# Side-chain preferences of a nanobody modelled against a PDDEXK-like protein

The target was a putative exodeoxyribonuclease 8 PDDEXK-like domain-containing protein, and the sequence used may represent just one of its domains.

Target sequence: MSATWFKKFLACEAEALAELQGKWEPVMNSTALVVGNWLHSYFESEKAHAKFVDEHPEAISSQGPSKGHLKKDFKIAESMIEALSDDHDFNLLYQGDKEVIVTGEIGGYPWKGKIDCLNLKQGYFVDLKTTADIYKAYWNPETREKEPFVYAYNYPLQMAVYQELIKQQFGVDCKPYIVAVSKQDPPDKQAIDLPEYRLTNAMNQVLESQQHIQDAIKGEADPIQCGHCAYCRSTKKLESVVSADDLLID

The site centred on a helix bearing H88, D89, N91, L92 and L93, followed by Q95 in a loop. Nearby, the target's strands contributed N119, Y124, K175 and Y177, its loops added K121, Q122 and D193, and a separate helical stretch supplied E46. The binder was a nanobody (VHH) of 122 residues, which met this surface with its three variable loops, CDR1 to CDR3, and part of its framework.

Starting design: QVQLVESGGGSVQPGGSLRLSCVVSGYTSNVVSTGWFRQVPGKGLEWVSGINTADSSAYYADSVKGRFTISQDNAKNTVYLQMNSLKPEDTAMYYCAALAIDPSTSSIYTYWGKGTQVTVSS

Folding the sequences together gives this model.
Amino acid sequence: MSATWFKKFLACEAEALAELQGKWEPVMNSTALVVGNWLHSYFESEKAHAKFVDEHPEAISSQGPSKGHLKKDFKIAESMIEALSDDHDFNLLYQGDKEVIVTGEIGGYPWKGKIDCLNLKQGYFVDLKTTADIYKAYWNPETREKEPFVYAYNYPLQMAVYQELIKQQFGVDCKPYIVAVSKQDPPDKQAIDLPEYRLTNAMNQVLESQQHIQDAIKGEADPIQCGHCAYCRSTKKLESVVSADDLLID
Amino acid sequence: QVQLVESGGGSVQPGGSLRLSCVVSGYTSNVVSTGWFRQVPGKGLEWVSGINTADSSAYYADSVKGRFTISQDNAKNTVYLQMNSLKPEDTAMYYCAALAIDPSTSSIYTYWGKGTQVTVSS
């Protein structure tokens, strides 16, 4: 299990299981994924970045007055790299082992993660995140309140999992830090920590939800359907008639 | 408080060598990394090198890789920058800096030395 896959299962077990089985291909913004990995490879090593750039010729414009130059999204990626590379605090903070694989067992099941920058001796790790706007508010339909991107993307779960896996593998309690950089011009940036209760609550959610998720993967339980994602809509059948009065939901 | 005092700057010919020292003192228990920055006249501050004080892992800007070596002597609370094969473009004010993270508040504090001048000219 990984934090990325577990979050998919928390959102919709039916969609996540169908994707895991190769029966469903969710719509993805492939450019956003490549841009994110453009940054991660840069801050990993010069060799890693050179290899990554060579593997992605689609980053270079092939037509018009921009021919032979970086496409817009990758020019933005270069600006984000410059904003972090020129930041004195980031250069001092982002020191440690890069792209570290960690493994362990949570709730009786195997887990793995990959840590962007791990500083075991100083007891912290750093996770790089790109976002459109660090201070953009997101609506949470469960709480009916606005929340920051960190909570909207459930990064506390990812950080809590990583913290636990580091503890199991290395015996060190490491504090998570998120460094966010925005796609704005010029880029915004922020070092972010998480309140301890957010990490505790995220780990409790993993422990409470994992058994049913694992049973669904094994075929021993029916996967929970969220009822509103693209996969759930694609598999929906007319099974009953509902009153128009029942179509209004809070 | 953390205090940093640089020394070892001076004038050298191109291809020469210098060794910078940074003595770190005060409440150093929260210091997680130490590094060197430089400021070329008319330009901004540029990161040069950093060292993780716990395991001595060293990091370098591309412009100095293979020419500069960062090291530390924990018994003397001193970080060194050995600069070899110096070029005129290495002429700058060199600053030692230390980053500390307060474990109770998670606040980041950066402490700076006064700098030491390095001049590379024929």
């Amino acid at each position: 299990m990984s934090a990325t896959w577990f979050k998919k299962f928390l959102a919709c077990e039916a969609e996540a299981l169908a994707e895991l089985q190769g029966k469903w291909e969710p719509v993805m913004n492939s450019t956003a994924l490549v841009v994110g990995n453009w940054l991660h490879s840069y801050f990993e090593s010069e060799k890693a970045h050179a290899k990554f750039v060579d593997e992605h010729p689609e980053a270079i414009s092939s037509q018009g007055p921009s021919k032979g130059h970086l496409k817009k999204d990758f020019k933005i990626a270069e600006s984000m790299i410059e904003a972090l590379s020129d930041d004195h605090d980031f250069n001092l903070l982002y020191q440690g082992d890069k792209e570290v694989i960690v493994t362990g067992e949570i709730g009786g099941y195997p887990w793995k993660g990959k840590i962007d920058c791990l500083n075991l001796k100083q007891g912290y790790f750093v996770d790089l995140k790109t976002t459109a706007d660090i201070y953009k508010a997101y609506w949470n339909p469960e709480t009916r309140e606005k929340e920051p991107f960190v909570y909207a993307y459930n990064y506390p779960l990812q950080m809590a999992v990583y913290q636990e896996l580091i503890k199991q593998q290395f015996g060190v309690d490491c504090k998570p830090y998120i460094v966010a950089v925005s796609k704005q011009d010029p880029p915004d940036k922020q070092a972010i920590d998480l309140p301890e209760y957010r990490l505790t609550n995220a780990m409790n959610q993993v422990l409470e939800s994992q058994q049913h998720i694992q049973d669904a993967i094994k075929g021993e339980a029916d996967p929970i359907q969220c009822g509103h994602c693209a996969y759930c809509r694609s598999t929906k059948k007319l099974e009953s008639v509902v009153s128009a009065d029942d179509l209004l939901i809070d | 408080q953390v205090q940093l005092v640089e020394s070892g700057g001076g004038s050298v010919q191109p291809g020469g060598s210098l060794r910078l020292s940074c003595v770190v003192s005060g409440y150093t228990s929260n210091v997680v990394s130490t590094g060197w920055f430089r400021q070329v006249p008319g330009k901004g501050l540029e990161w040069v090198s950093g060292i993780n004080t716990a395991d001595s892992s060293a990091y370098y800007a591309d412009s100095v890789k293979g020419r500069f070596t960062i090291s530390q002597d924990n018994a003397k609370n001193t970080v060194y920058l050995q600069m070899n094969s110096l070029k005129p473009e290495d002429t700058a004010m060199y600053y030692c800096a230390a980053l500390a993270i307060d474990p109770s508040t998670s606040s980041i504090y950066t402490y700076w030395g006064k700098g030491t001048q390095v001049t590379v000219s024929s």

Residues are numbered sequentially along each chain, without an antibody numbering scheme. In each trial, a script applied one or more swaps to the best design so far, called the incumbent. All structures and binding outcomes described here were computational predictions, and none came from an assay.

## CDR3 and CDR1 at the target's tyrosines and helix

The first trial changed I to K at position 101 in CDR3, where the isoleucine had rested against target Y177. Predicted affinity fell. The variant could not be placed reliably on the target, so its contacts were unknown, but a charged amine was probably a poor substitute for a compact hydrocarbon beside that ring.

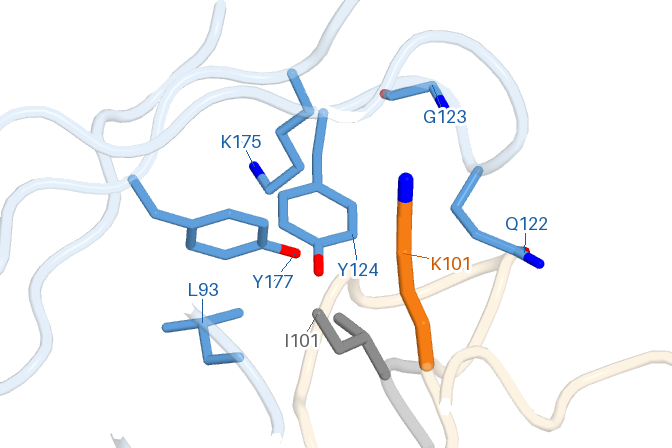
The swap of I to K at position 101, with the old side chain in gray, the new one in orange, and target L93, Q122, G123, Y124, K175 and Y177 in blue. Only one of the repeated predictions is pictured each time, with dashes for its possible hydrogen bonds; the text follows the consensus of the predictions, so the two can differ.

Trial 2 altered the same contact with target Y177 by swapping I to F at position 101. This variant also ranked worse and gave no dependable structure of the complex. Since both a charged and an aromatic replacement fared worse, the position appeared to depend on the shape of isoleucine as well as its hydrophobicity.

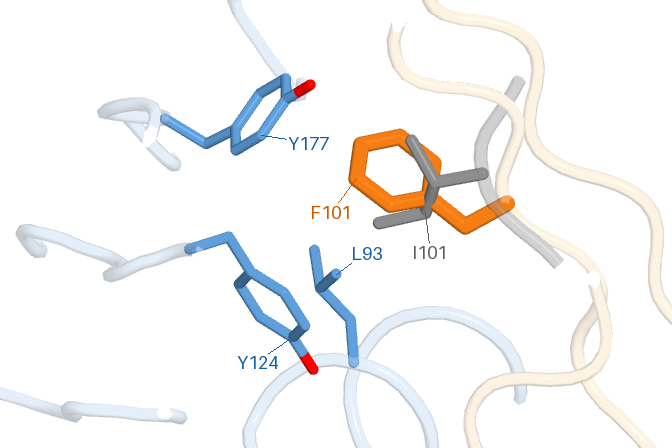
I to F at position 101, beside target L93, Y124 and Y177.

In CDR1, trial 3 changed V to S at position 32, replacing a valine that lay against target Q122 and Y124. The swap was predicted to weaken binding, and the orientation of the nanobody became uncertain. Serine, being smaller and polar, may have offered too little nonpolar surface to those residues.

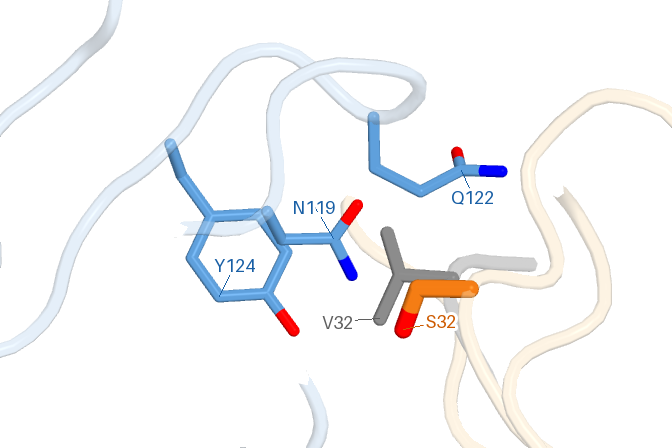
V to S at position 32, with target N119, Q122 and Y124.

Trial 4 swapped G to L at position 35, a CDR1 glycine that only grazed target L92. Predicted binding was weaker, with no trustworthy placement of the variant. Although two leucines can pack well together, there may have been no room here for a side chain of that size.

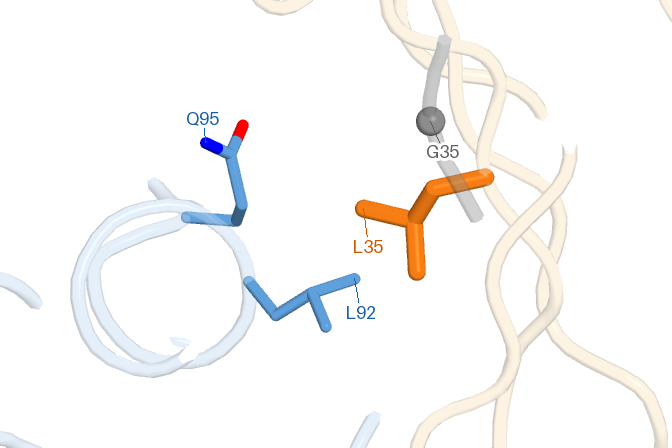
G to L at position 35, near target L92 and Q95.

## The loops around target Q95, L93 and Q122

Trial 5 changed I to L at position 51 in CDR2, whose backbone formed a hydrogen bond with target Q95. Predicted affinity was essentially unchanged, and the incumbent was retained. The leucine made only glancing contact with Q95, without the hydrogen bond, which suggested that neither this bond nor the branching of the side chain mattered much.

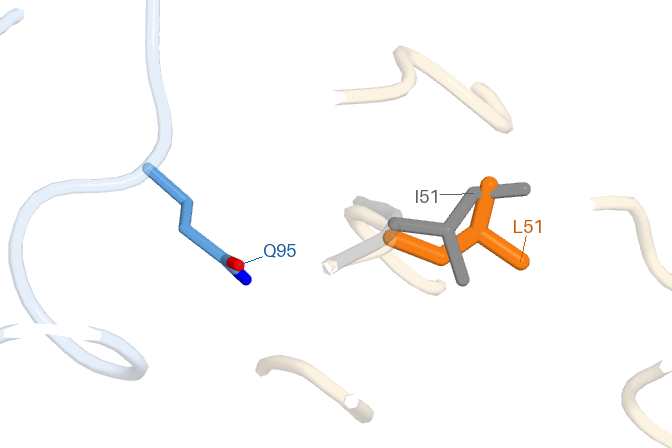
I to L at position 51, next to target Q95.

Trial 6 swapped L to W at position 99 in CDR3, where the leucine nestled against D89, L92 and L93 of the target helix. Predicted affinity was lower. No reliable contacts could be assigned to the tryptophan, whose broad, rigid ring plausibly exceeded a space that leucine already filled.

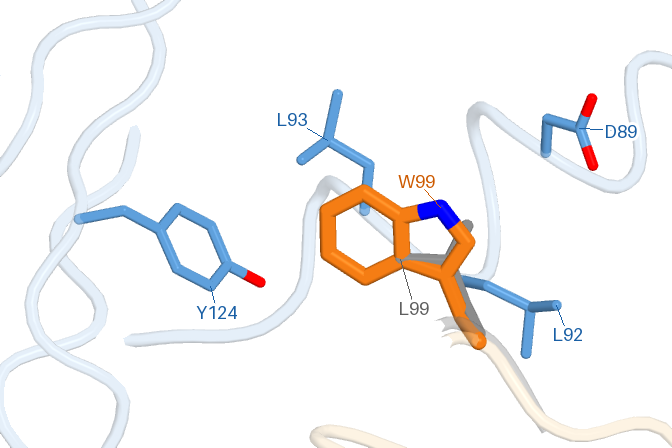
L to W at position 99, among target D89, L92, L93 and Y124.

Trial 7 returned to the valine resting on target Q122 and Y124, changing V to F at position 32. The variant ranked worse, and its binding mode was unresolved. Taken with the serine result, this implied a preference for a modest hydrophobic side chain over either a small polar group or a large ring.

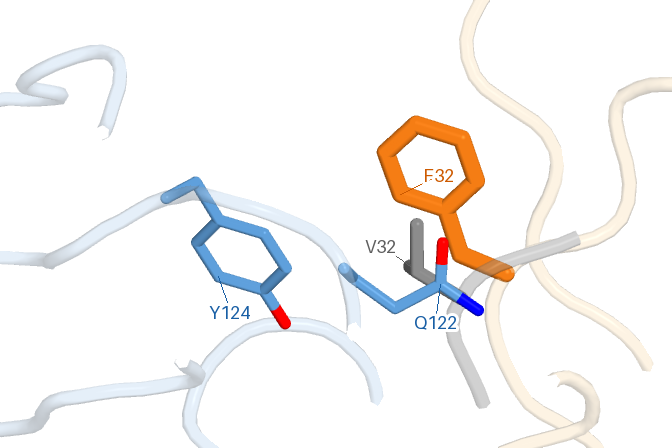
V to F at position 32, beside target Q122 and Y124.

In trial 8 the swap was I to R at position 108, a CDR3 residue in faint contact with target D89 and A191. Predicted affinity fell, and the complex could not be modelled with confidence. Arginine might in principle have paired with D89, but its length and charge may have been hard to accommodate near target L93 and Y177.

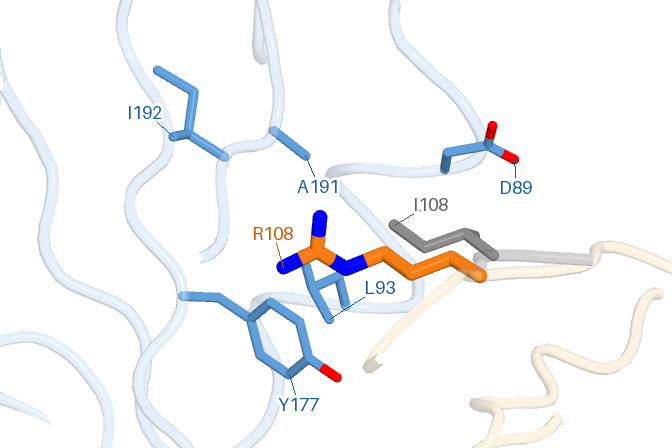
I to R at position 108, overlaid on the incumbent's pose, with target D89, L93, Y177, A191 and I192.

Trial 9 changed V to Q at position 31 in CDR1, where the valine brushed target Q122. The variant ranked about level with the starting design, which remained the incumbent. Glutamine touched Q122 just as lightly. Elsewhere, binder F37 gained contact with target N91 and binder D62 with target E46, while the backbone of binder I51 lost its hydrogen bond to target Q95. Position 31 seemed peripheral enough to tolerate either residue.

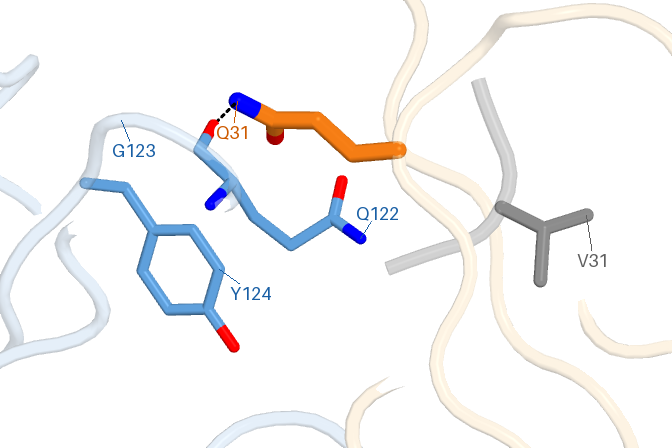
V to Q at position 31, near target Q122, G123 and Y124.

## CDR2 and the target's amide side chains

Trial 10 swapped G to A at position 50, a CDR2 glycine that scarcely reached target Q95. Predicted affinity rose, and the variant became the incumbent. The alanine packed against Q95, binder N52 gained a hydrogen bond to target Q122, and binder A54 and S106 settled against target Q122 and K175, respectively. The backbone bond from binder I51 to Q95 was again lost. The added methyl group may have filled a small gap, or restricted a flexible backbone in a useful conformation.

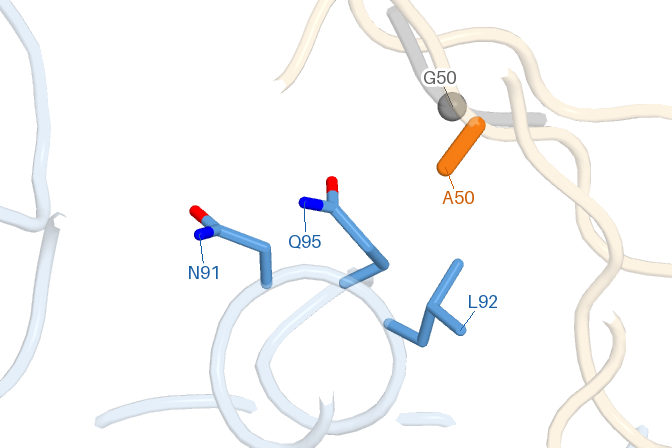
G to A at position 50, with target N91, L92 and Q95.

On that background, trial 11 changed N to D at position 52, where the asparagine was hydrogen-bonded to target N119 and Q122. The swap was predicted to strengthen binding and was carried forward. Aspartate kept both partners. In CDR3, the backbone of S106 gained a hydrogen bond to target Y177 and I108 came to rest on the same tyrosine, while binder Y59 ceased to pack against target G96. A carboxylate probably accepted hydrogen bonds from the two amides more effectively, and its charge may have complemented nearby target K121.

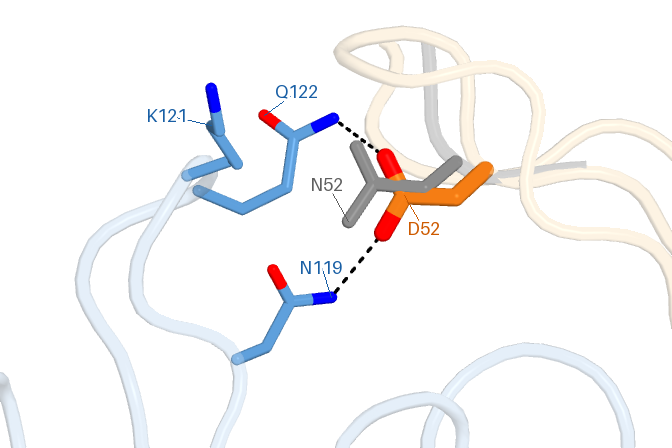
N to D at position 52, among target N119, K121 and Q122.

## Positions facing target L92 and the CDR3 flank

Trial 12 changed S to G at position 33 in CDR1. The serine had both leaned on target L92 and formed a hydrogen bond with its backbone. Predicted binding was far weaker than for the incumbent, and no credible arrangement of the complex emerged. Loss of the bonding hydroxyl was the likely cause, although glycine could also have loosened the loop.

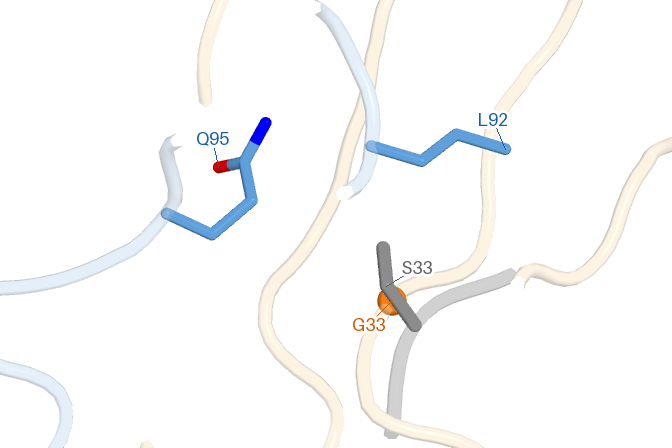
S to G at position 33, beside target L92 and Q95.

Trial 13 combined A to L at position 50 with T to I at position 105 in CDR3. In the incumbent, the alanine now lay in light contact with target N91, L92 and Q95, and the threonine skimmed target D193. Predicted affinity fell sharply, leaving the new contacts undetermined. Leucine may have crowded a space suited to alanine, but the effects of the two swaps could not be separated.

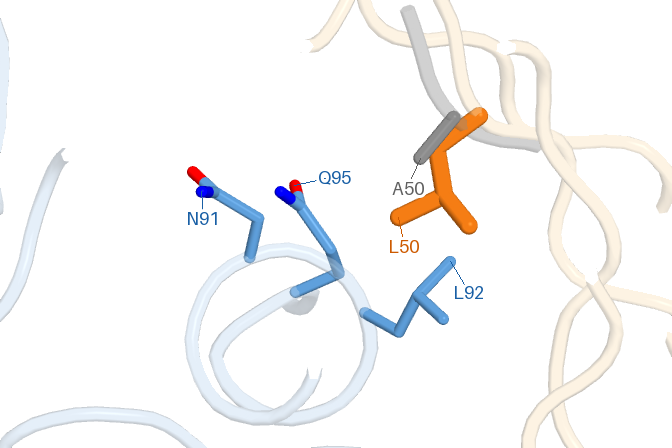
A to L at position 50, with target N91, L92 and Q95.

Trial 14 swapped G to Q at position 35, revisiting the glycine at the edge of target L92. The variant ranked far worse and had no well-defined position on the target. Polar glutamine and nonpolar leucine had now both been unfavourable here, which pointed to limited space as the common explanation.

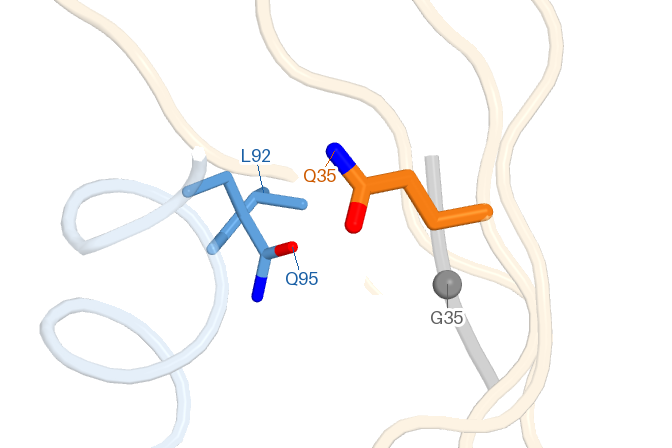
G to Q at position 35, near target L92 and Q95.

Trial 15 paired T to S at position 34 with I to Q at position 108. The CDR1 threonine had only marginal contact with target L92, whereas the isoleucine by this stage sat against target L93 and Y177. Predicted affinity was much lower, and the modelled complex was too uncertain to interpret. Loss of hydrophobic packing at position 108 would agree with the earlier arginine result, though the swap at position 34 may also have contributed.

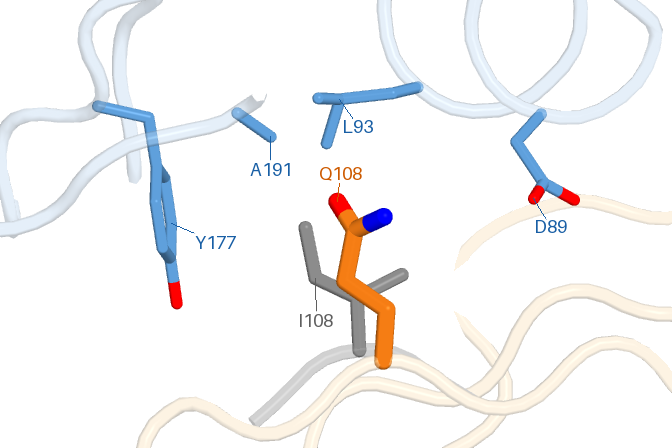
I to Q at position 108, among target D89, L93, Y177 and A191.

Trial 16 paired T to V at position 34 with S to G at position 106 in CDR3. The threonine grazed target L92, while the serine lay against target K175 and Y177, forming a hydrogen bond to the lysine and another, through its backbone, to the tyrosine. Predicted binding was stronger, and both swaps entered the incumbent.

The new valine still only brushed target L92, and the glycine kept just the backbone bond to Y177, so the contacts did not explain the gain. Valine may have packed better within the nanobody, or glycine may have eased a turn in CDR3, but neither swap was tested alone.

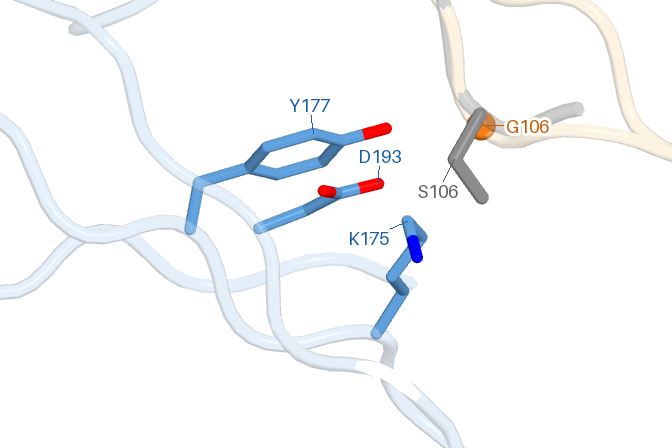
S to G at position 106, with target K175, Y177 and D193.

## The edge of CDR2 beside target Q95 and G96

Trial 17 changed Y to H at position 59, where the tyrosine lay against target Q95 and formed a hydrogen bond with the backbone of target G96. Predicted affinity was higher, and the swap was kept. Histidine lost that bond and touched Q95 only lightly. However, the backbone of binder V32 gained a hydrogen bond to Q95, and binder D52 now packed against it. The smaller ring may have allowed this target glutamine to settle more favourably between CDR1 and CDR2.

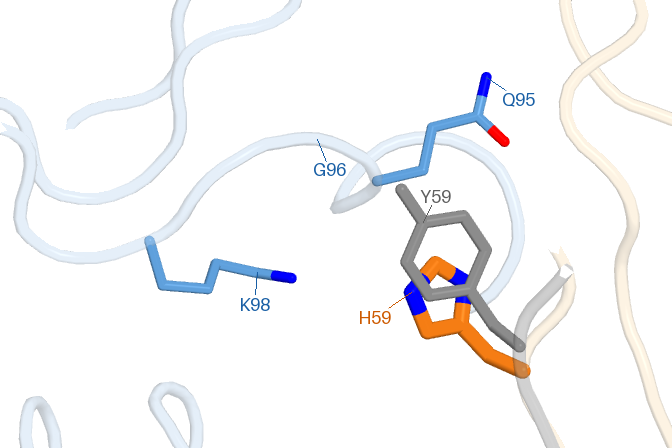
Y to H at position 59, beside target Q95, G96 and K98.

## The interface as a whole

The design from trial 17 was the best overall. It ranked far better than the starting design, and its interface was predicted with confidence. It carried T to V at position 34, G to A at position 50, N to D at position 52, Y to H at position 59 and S to G at position 106.

Final design: QVQLVESGGGSVQPGGSLRLSCVVSGYTSNVVSVGWFRQVPGKGLEWVSAIDTADSSAHYADSVKGRFTISQDNAKNTVYLQMNSLKPEDTAMYYCAALAIDPSTGSIYTYWGKGTQVTVSS

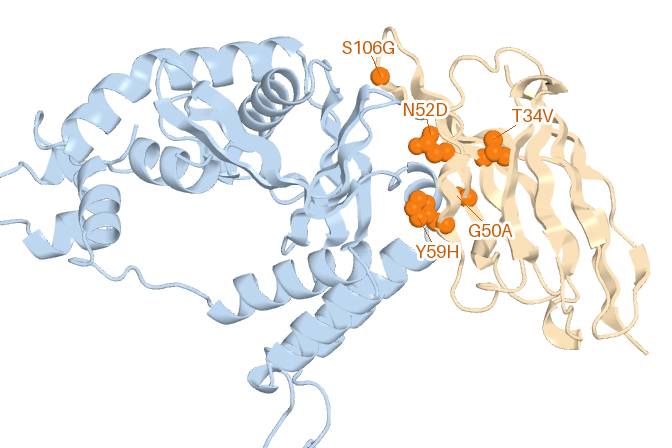
The whole final complex, with the target in pale blue, the binder in pale orange and the side chains that differ from the start as orange spheres.

The predictions favoured a binder that covered the target's helix and tyrosines with aliphatic side chains of moderate size. Binder L99 lay on target D89, L92 and L93, I101 on target Y124 and Y177, I108 on target L93 and Y177, and V32 on target Q122. Every variant that altered one of these four positions ranked worse, although position 108 was changed alone only once. Framework residues F37, L45, W47 and W112 together covered target H88, N91 and L92, and binder T110 formed a hydrogen bond with target D89. Their contributions were untested, as was the effect of the like charges on binder D62 and target E46.

For the polar contacts, the predictions favoured serine at binder position 33, bonded to target Q95 and the backbone of target L92, and aspartate at position 52, bonded to target N119 and Q122. Around target Q95, alanine was preferred to glycine at position 50 and histidine to tyrosine at position 59. Valine at position 34 and glycine at position 106 were supported only as a pair, and the swaps tried at positions 31 and 51 made little difference.

The changes to avoid, on this computed evidence, were aromatic bulk at binder positions 32, 99 and 101, polar or charged replacements at 32, 101 and 108, a large side chain at 35, and removal of the serine at 33. Overall, the predictions favoured small adjustments of size and charge around an intact aliphatic core, even where these cost an individual hydrogen bond.